# Mutating a minibinder against a CheY-like/GGDEF response regulator

The target is a gammaproteobacterial response regulator containing a CheY-like receiver domain and a GGDEF domain.

Target sequence (possibly a single domain): MSPEPLQPKAKVLVVDDQPVNIQIIHQILNADYQIFMATSGAQAISLCQSNPPDLILLDVVMPELDGLATCRLLKQQPQLAQIPVIFVTGLHSQEEENQCWQAGGADFVLKPVNAMTLKHRIKNQLQLHQLLKQQA

Starting minibinder sequence: NEEQIRRTKAAIESVEEQIREAKENFERTIAKADENDRQHYEEAFLLELAILRRILKEYKKLLEDLQQ

The two are predicted to dock like this:
């Protein structure tokens, strides 16, 4: 009896300058997604250029090149601009929310990260993105 | 195109289920919450609803576009 073929897992890039935060997200998502990791905005951009993911989880507060600036740079590159970015943020405010949308973010998740919330945000964005591509 | 309509409707139903789950989880959390934590849980819940309603709107717009 042959099992049904496995579908390729969606590729998720996790960007956070603190490795412990990456480890937490990896534990939540590893069963469902192929996880790539970056510890800086610059590393994230380099990885996206060589191996574009299907979705990016991007911490807002990082040294040197923060998450908002990283997202703006990604969105300036046509081959990367369509990849949905979900921001991960430690503080919820209307100003920070507006900055995330203005940088081109598709959604955001509050720290501390809730596993079910994170899984729902990713699923919803990946599915929307796939359906939008098929409409073209 | 009809497959996309079916998938979009299923996605809408999935997000609506997420909204129902969020309301149920909030009710359980607030029932057990210390009075000092109540405002925090209420604010987190309203934010979660706003986010879910935002993507639900995106899916519904896509469905309308597909049905034209």
């Amino acid at each position: 009896m042959s099992p049904e073929p496995l579908q390729p897992k969606a590729k998720v890039l996790v960007v956070d300058d603190q490795p412990v935060n990456i480890q937490i997200i990896h534990q939540i998502l590893n069963a469902d997604y192929q996880i790539f990791m970056a510890t800086s905005g610059a590393q994230a951009i380099s990885l996206c250029q060589s191996n574009p993911p299907d979705l990016i989880l991007l911490d807002v507060v990082m040294p040197e090149l923060d998450g908002l600036a990283t997202c703006r740079l990604l969105k300036q590159q046509p081959q990367l601009a369509q990849i949905p970015v979900i921001f991960v943020t430690g503080l919820h405010s209307q100003e920070e929310e507006n900055q995330c949308w203005q940088a081109g973010g598709a959604d955001f998740v509050l720290k501390p990260v809730n596993a079910m919330t994170l899984k729902h945000r990713i699923k919803n964005q990946l599915q929307l993105h796939q359906l939008l591509k098929q409409q073209a | 195109n009809e497959e996309q309509i079916r998938r979009t409707k299923a996605a809408i139903e999935s997000v609506e289920e997420q909204i129902r789950e969020a309301k149920e989880n909030f009710e359980r959390t607030i029932a057990k919450a210390d009075e000092n934590d109540r405002q925090h849980y209420e604010e987190a819940f309203l934010l979660e609803l706003a986010i879910l309603r935002r993507i639900l709107k995106e899916y519904k717009k896509l469905l309308e576009d597909l049905q034209q």

Every structure and every change in binding described here comes from prediction, not from measurement.

## Design 1: R7K + L52Y

R7, on the binder's first helix, rests against target L131 and hydrogen-bonds to Q134. L52, on its second helix, only grazes target R121 and N124. The pair ranks better than the starting design and becomes the current lead.

K7 keeps just the L131 contact, and binder L66 loses its packing against target Q135. Y52, however, both packs against target H120 and hydrogen-bonds to it. Tyrosine's ring and hydroxyl plausibly supply the gain, though neither mutation is tested alone.

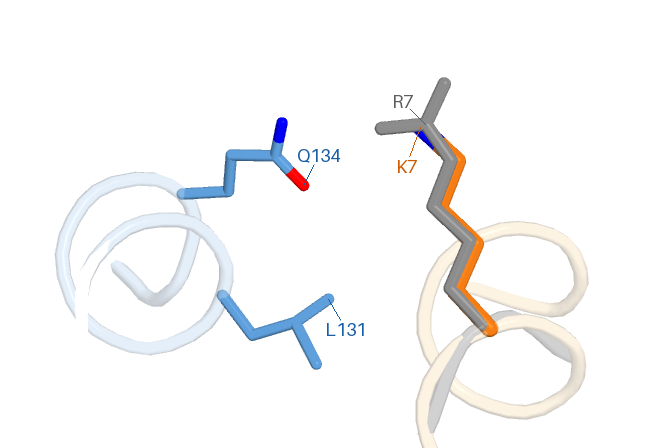
R7K beside target L131 and Q134, with the old side chain gray, the new one orange and target residues blue. These views use one predicted model apiece and draw its polar contacts as dashes; only those that persist from model to model count as bonds in the text.

## Design 2: E48R + I51F + Y52Q

E48 hydrogen-bonds to target T117, I51 lies against target F108 and R121, and Y52 engages target H120. The predicted loss is large, and the current lead stays.

No reliable bound arrangement emerges. Arginine at 48 may repel target R121, phenylalanine may crowd position 51, and glutamine gives up the ring at 52, but these effects cannot be separated.

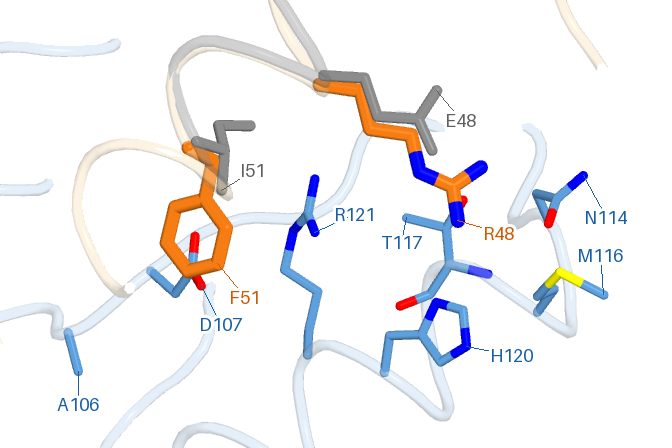
I51F and E48R, overlaid on the earlier pose, near target D107, T117, H120 and R121.

## Design 3: T8M + N25Y + I55Q

T8 and N25 lightly brush target L131 and M116, respectively, while I55 sits against target N124, Q125 and L128. This design is inferior by the score and is dropped.

M8 remains marginal. Y25 meets target M116 and hydrogen-bonds to N114, and Q55 hydrogen-bonds to target D107 and N124. Yet binder positions 55, 58 and 59 each lose an interaction with target L128. The added polar bonds may not repay weaker coverage of this leucine.

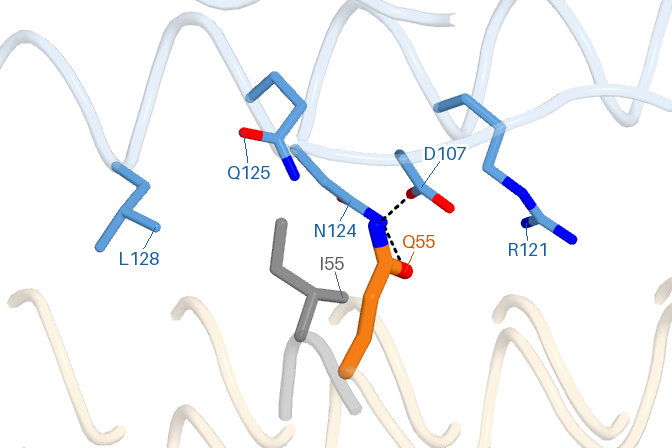
I55Q among target D107, N124, Q125 and L128.

## Design 4: L47R + Y59W

L47 contacts target H92, F108 and L110. Y59 lies against target Q127, L128 and L131 and hydrogen-bonds to the backbone of N124 and L128. The design ranks far worse and is set aside.

Its placement on the target is uncertain. Arginine probably suits the largely nonpolar patch poorly, and tryptophan is bulkier than tyrosine and lacks its hydroxyl.

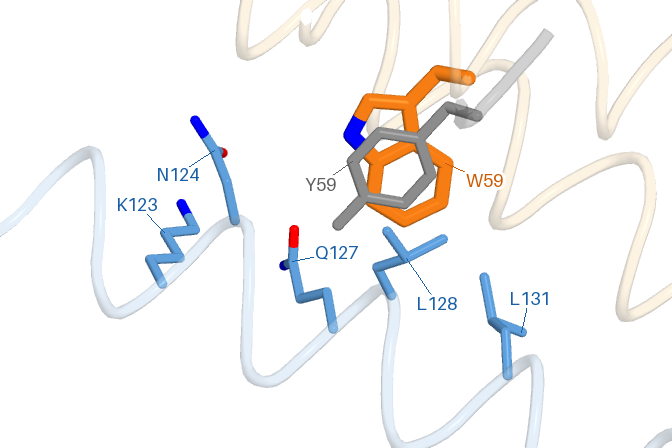
Y59W near target N124, Q127, L128 and L131.

## Design 5: L47F

Here L47, which touches target H92, F108 and L110, changes alone. The result is a predicted gain, and F47 joins the current lead.

F47 keeps F108 and L110 but leaves H92. Binder E48 gains packing with target L110 and a salt bridge to R121, while binder I51 trades target F108 for W101. The ring seems to suit this hydrophobic patch, and some of its benefit may come from resettling its neighbors.

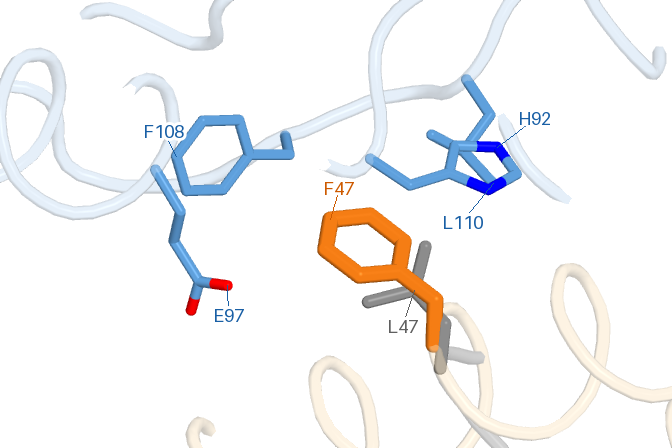
L47F with target H92, E97, F108 and L110.

## Design 6: Y59T

Y59 hydrogen-bonds to the target backbone at N124 and L128 and leans on L128 and L131. The threonine variant is far inferior by the score, so tyrosine stays.

T59 scarcely reaches target L128, and binder E58 loses that residue too. This single mutation isolates the importance of position 59. Threonine has a hydroxyl, but is presumably too short to deliver it or to replace the ring's packing.

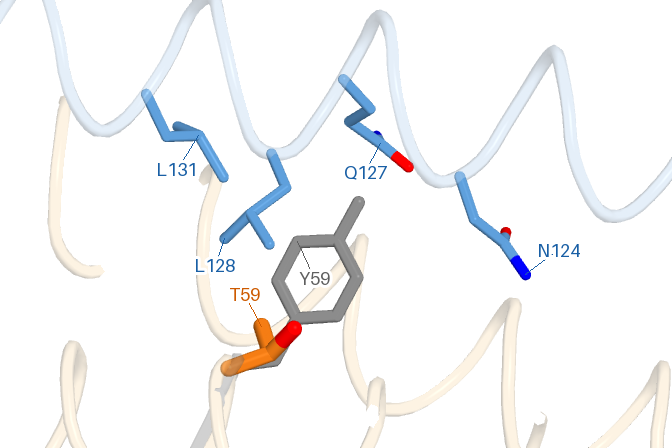
Y59T facing target N124, Q127, L128 and L131.

## Design 7: E21N + F47Y

E21 rests on target M116, and F47 on target F108 and L110. Changing both brings a large predicted loss, and neither mutation is kept.

The modelled complex is too uncertain to assign contacts. Burying a hydroxyl in the nonpolar patch could be costly, although shortening residue 21 may also matter.

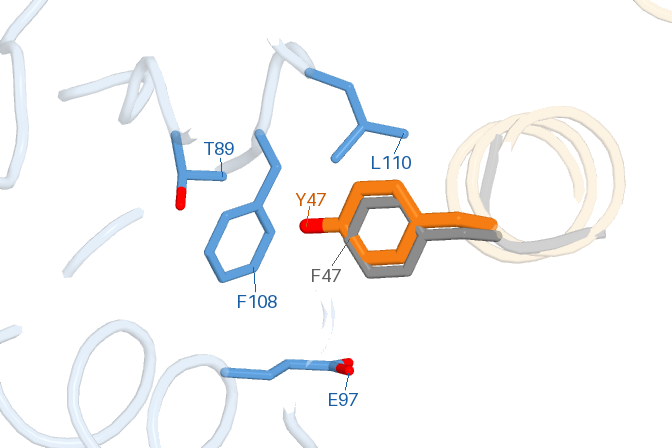
F47Y, overlaid on the earlier pose, beside target T89, E97, F108 and L110.

## Design 8: Q4L + K7Q + E48D

Q4 contacts and hydrogen-bonds to target Q134, and K7 touches target L131. E48 packs against target L110, hydrogen-bonds to its backbone, and holds target R121 through a salt bridge and a backbone hydrogen bond. The combination is superior by the score and becomes the current lead.

L4 spans target Q134 and Q135, and Q7 keeps L131. D48 gives up L110 but retains both links to R121, while binder Y52 loses its packing on that arginine. A shorter acid apparently suffices, though which mutation drives the gain is unresolved.

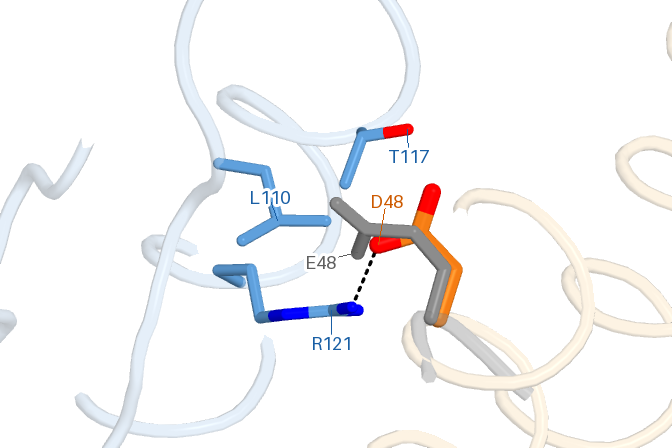
E48D next to target L110, T117 and R121.

## Design 9: I51L + Y59F + K61A

I51 touches target W101 and R121, Y59 makes its backbone bonds and packing around target L128, and K61 has no lasting target contact. The design ranks far worse, leaving the current lead unchanged.

No dependable pose is found. Phenylalanine lacks the hydroxyl behind tyrosine's hydrogen bonds, making Y59F a reasonable but unproven suspect.

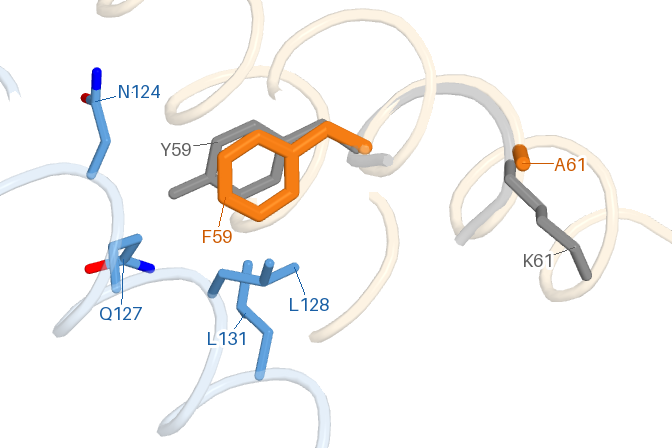
Y59F and K61A, overlaid on the earlier pose, with target N124, Q127, L128 and L131.

## Design 10: A44E + Y59R

A44 just skims target L110, while Y59 engages target N124, Q127, L128 and L131. A large predicted loss rules out the pair.

Again the binder cannot be placed with confidence. Flexible, charged arginine probably cannot mimic a hydroxyl held on a rigid ring, and glutamate may fit poorly beside target L110.

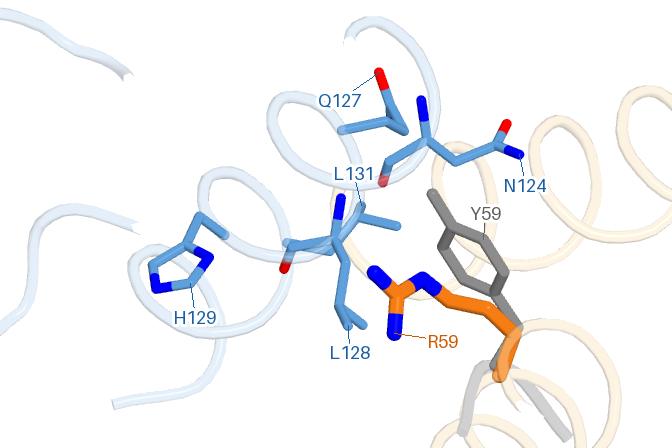
Y59R alongside target N124, Q127, L128 and L131.

## Design 11: I55L + L66Q

I55 packs against target L128, and L66 hardly reaches target Q135. This pair ranks worse and is not carried forward.

Q66 hydrogen-bonds to target Q135, while L55 contacts target N124 instead of L128. As in Design 3, leaving L128 may be the cost. Even isomers such as leucine and isoleucine can pack differently, because they branch at different carbons.

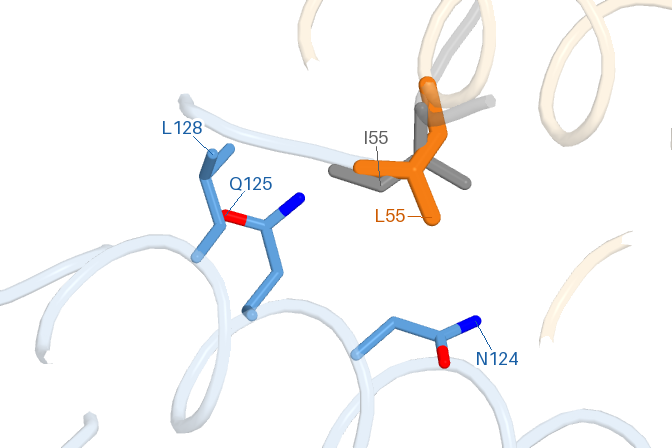
I55L beside target N124, Q125 and L128.

## Design 12: A11L

A11 makes only glancing contact with target Q127 and L131. Leucine here is far inferior by the score, so alanine remains.

L11 packs against target Q127 and L128, and binder Q7, D48 and Y52 gain contacts. However, D48 loses its salt bridge to target R121, I51 loses target W101, and L4 loses target Q134. The extra bulk likely nudges the binder away from more valuable interactions. Light contact need not mean spare room.

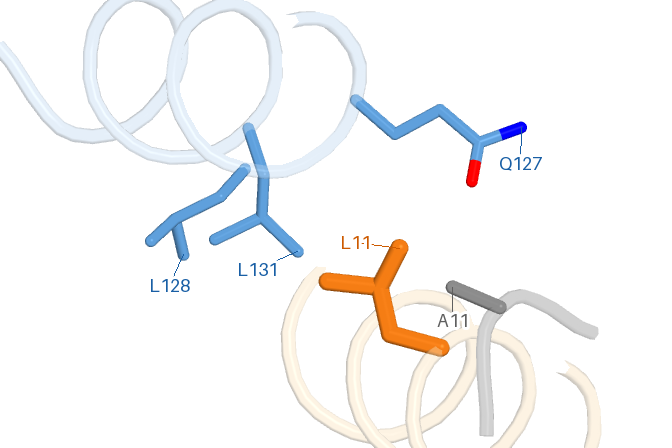
A11L near target Q127, L128 and L131.

## Design 13: D48P + L62F

D48 holds target R121 by a salt bridge and a backbone hydrogen bond, and L62 nestles against target L131, L132 and Q135. The design ranks far worse and is discarded.

F62 keeps the same partners, but P48 retains only the backbone bond. Binder I51 loses target W101 as I55 gains target N124. Proline removes the charge and tends to distort helices, so it seems the likelier cause.

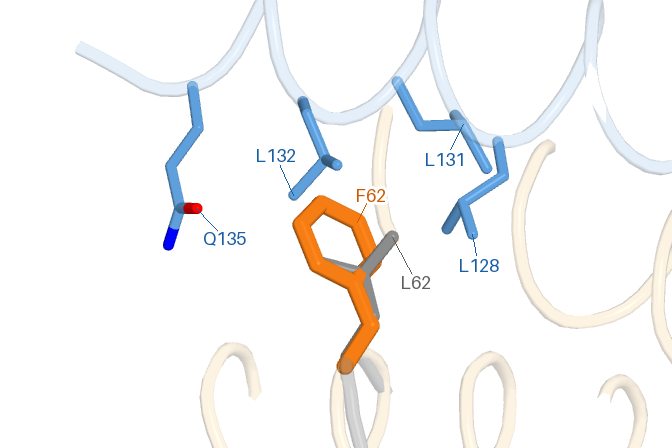
L62F among target L128, L131, L132 and Q135.

## Design 14: V15L + A44Y + D48M

V15 and A44 graze target N124 and L110, respectively, and D48 pairs with target R121. Together the mutations give a large predicted loss, and the current lead stands.

The new contacts cannot be read reliably. Methionine cannot form the salt bridge, and the larger side chains at 15 and 44 may crowd the interface.

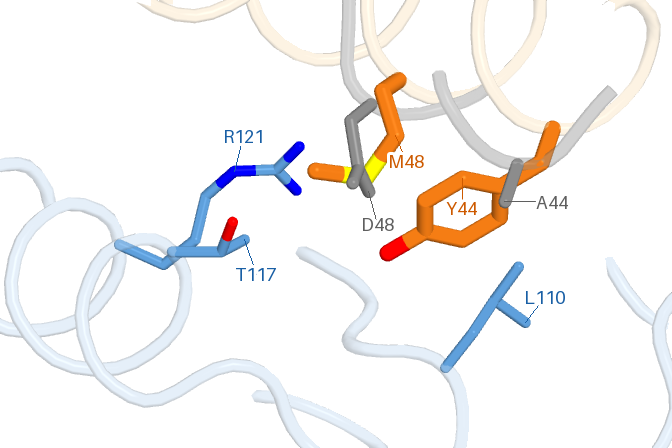
D48M and A44Y with target L110, T117 and R121.

## Design 15: S14W + A44R

S14 hydrogen-bonds to target K123, and A44 lies at the fringe of target L110. The variant is inferior by the score and is not retained.

W14 replaces the hydrogen bond with packing on K123. R44 lies along target L110 and P112 and hydrogen-bonds to their backbone. These contacts do not clearly explain the loss.

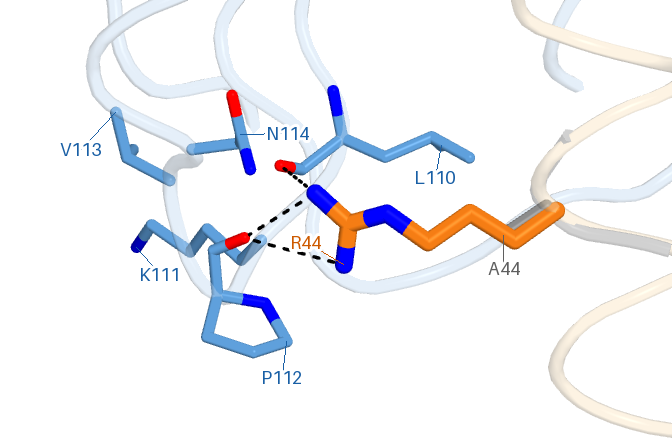
A44R near target L110, K111 and P112.

## Design 16: L4V + L66Y

L4 rests against target Q134 and Q135, while L66 only brushes Q135. The design ranks far worse, so both leucines stay.

Neither new residue holds a steady target contact, and the binder's pose shifts. Losing the packing at position 4 may loosen this end of the interface, but the tyrosine could also contribute.

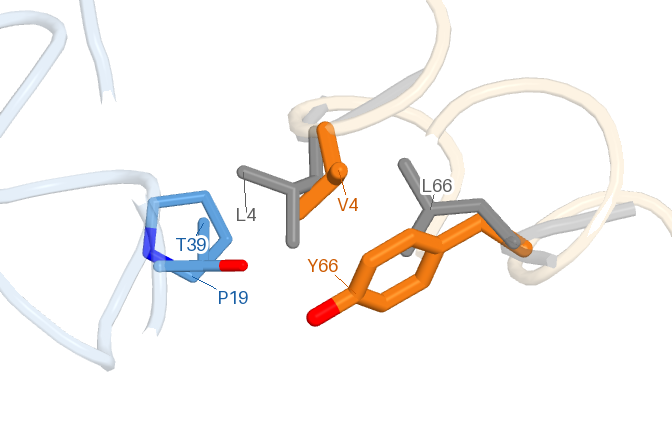
L4V and L66Y, with the earlier binder overlaid on this design's pose and target P19 and T39 drawn.

## Design 17: F47W + E58I + L62V

F47 covers target F108 and L110, E58 touches target L128, and L62 meets target L131, L132 and Q135. The outcome is a predicted loss, and the current lead is kept.

W47 retains its partners, packs against target H92, and hydrogen-bonds to H92 and E97. I58 still touches L128, but V62 makes only faint contacts. Binder D48 loses its backbone bond to target R121, and I55 loses target L128. These losses may outweigh whatever tryptophan adds.

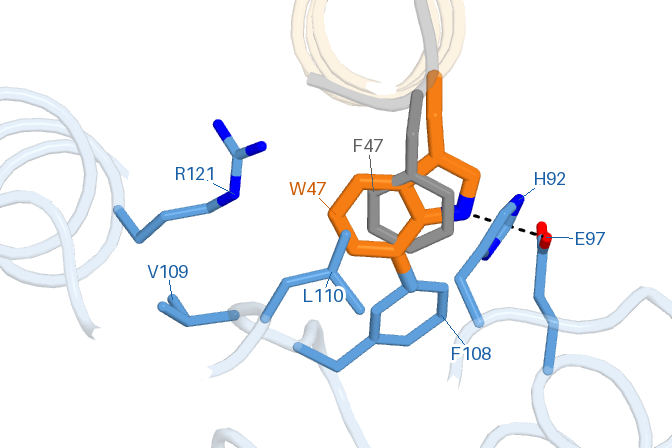
F47W among target H92, E97, F108 and L110.

## Design 18: N25S + I51L

N25 lies against target M116, and I51 against target W101 and R121. The pair ranks better and becomes the current lead.

S25 keeps M116, and L51 adds target F108 to W101 and R121. Binder Y52 regains its packing on R121, while L62 loses target Q135. Leucine's shape plausibly fits the two aromatic residues better, although N25S may share the credit. I51L also appears in Design 9, which suggests that its companions caused the loss there.

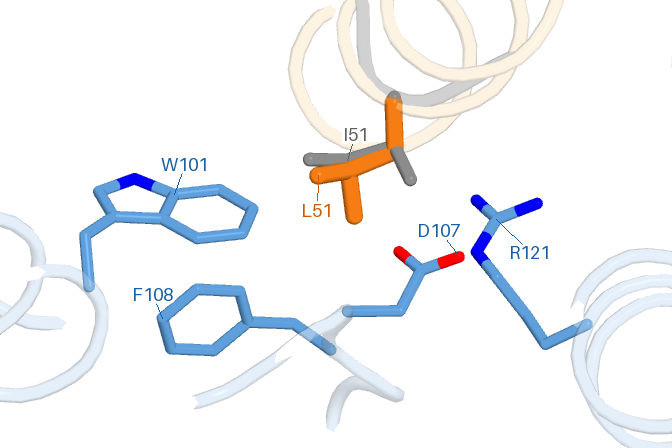
I51L beside target W101, D107, F108 and R121.

## The best design

Design 18 is the best overall. It carries Q4L + R7Q + N25S + L47F + E48D + I51L + L52Y, ranks far better than the starting minibinder, and has a confidently predicted interface.

Final sequence: NEELIRQTKAAIESVEEQIREAKESFERTIAKADENDRQHYEEAFLFDLALYRRILKEYKKLLEDLQQ

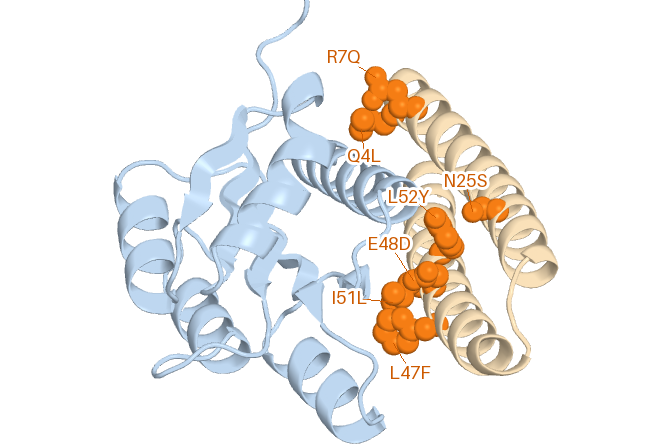
The final complex, with the target pale blue, the binder pale orange and side chains that differ from the start as orange spheres.

## What this target wants from a binder

The predictions favor an interface carried mainly by the binder's second helix, which covers two hydrophobic patches. At target W101, F108 and L110, they favor phenylalanine at binder position 47 and leucine at 51, supported by R54. At target L128, L131 and L132, they favor binder I55, Y59 and L62. Y59 offers both ring packing and hydrogen bonds to the target backbone, and every design replacing it ranks far worse, though only threonine is tested alone.

Between the patches, the preferred designs place an acid at 48 opposite target R121 and a tyrosine at 52 against target H120. The first helix adds support, with Q18 meeting target H120 and N124, L4 resting on target Q134, and a small alanine at 11.

The predictions argue against leucine at 11 and, less certainly because the mutations come in groups, against losing the acid at 48, putting arginine or tyrosine at 47, or replacing I55. Extra contacts are a poor guide when they come at the expense of those with target R121 and L128.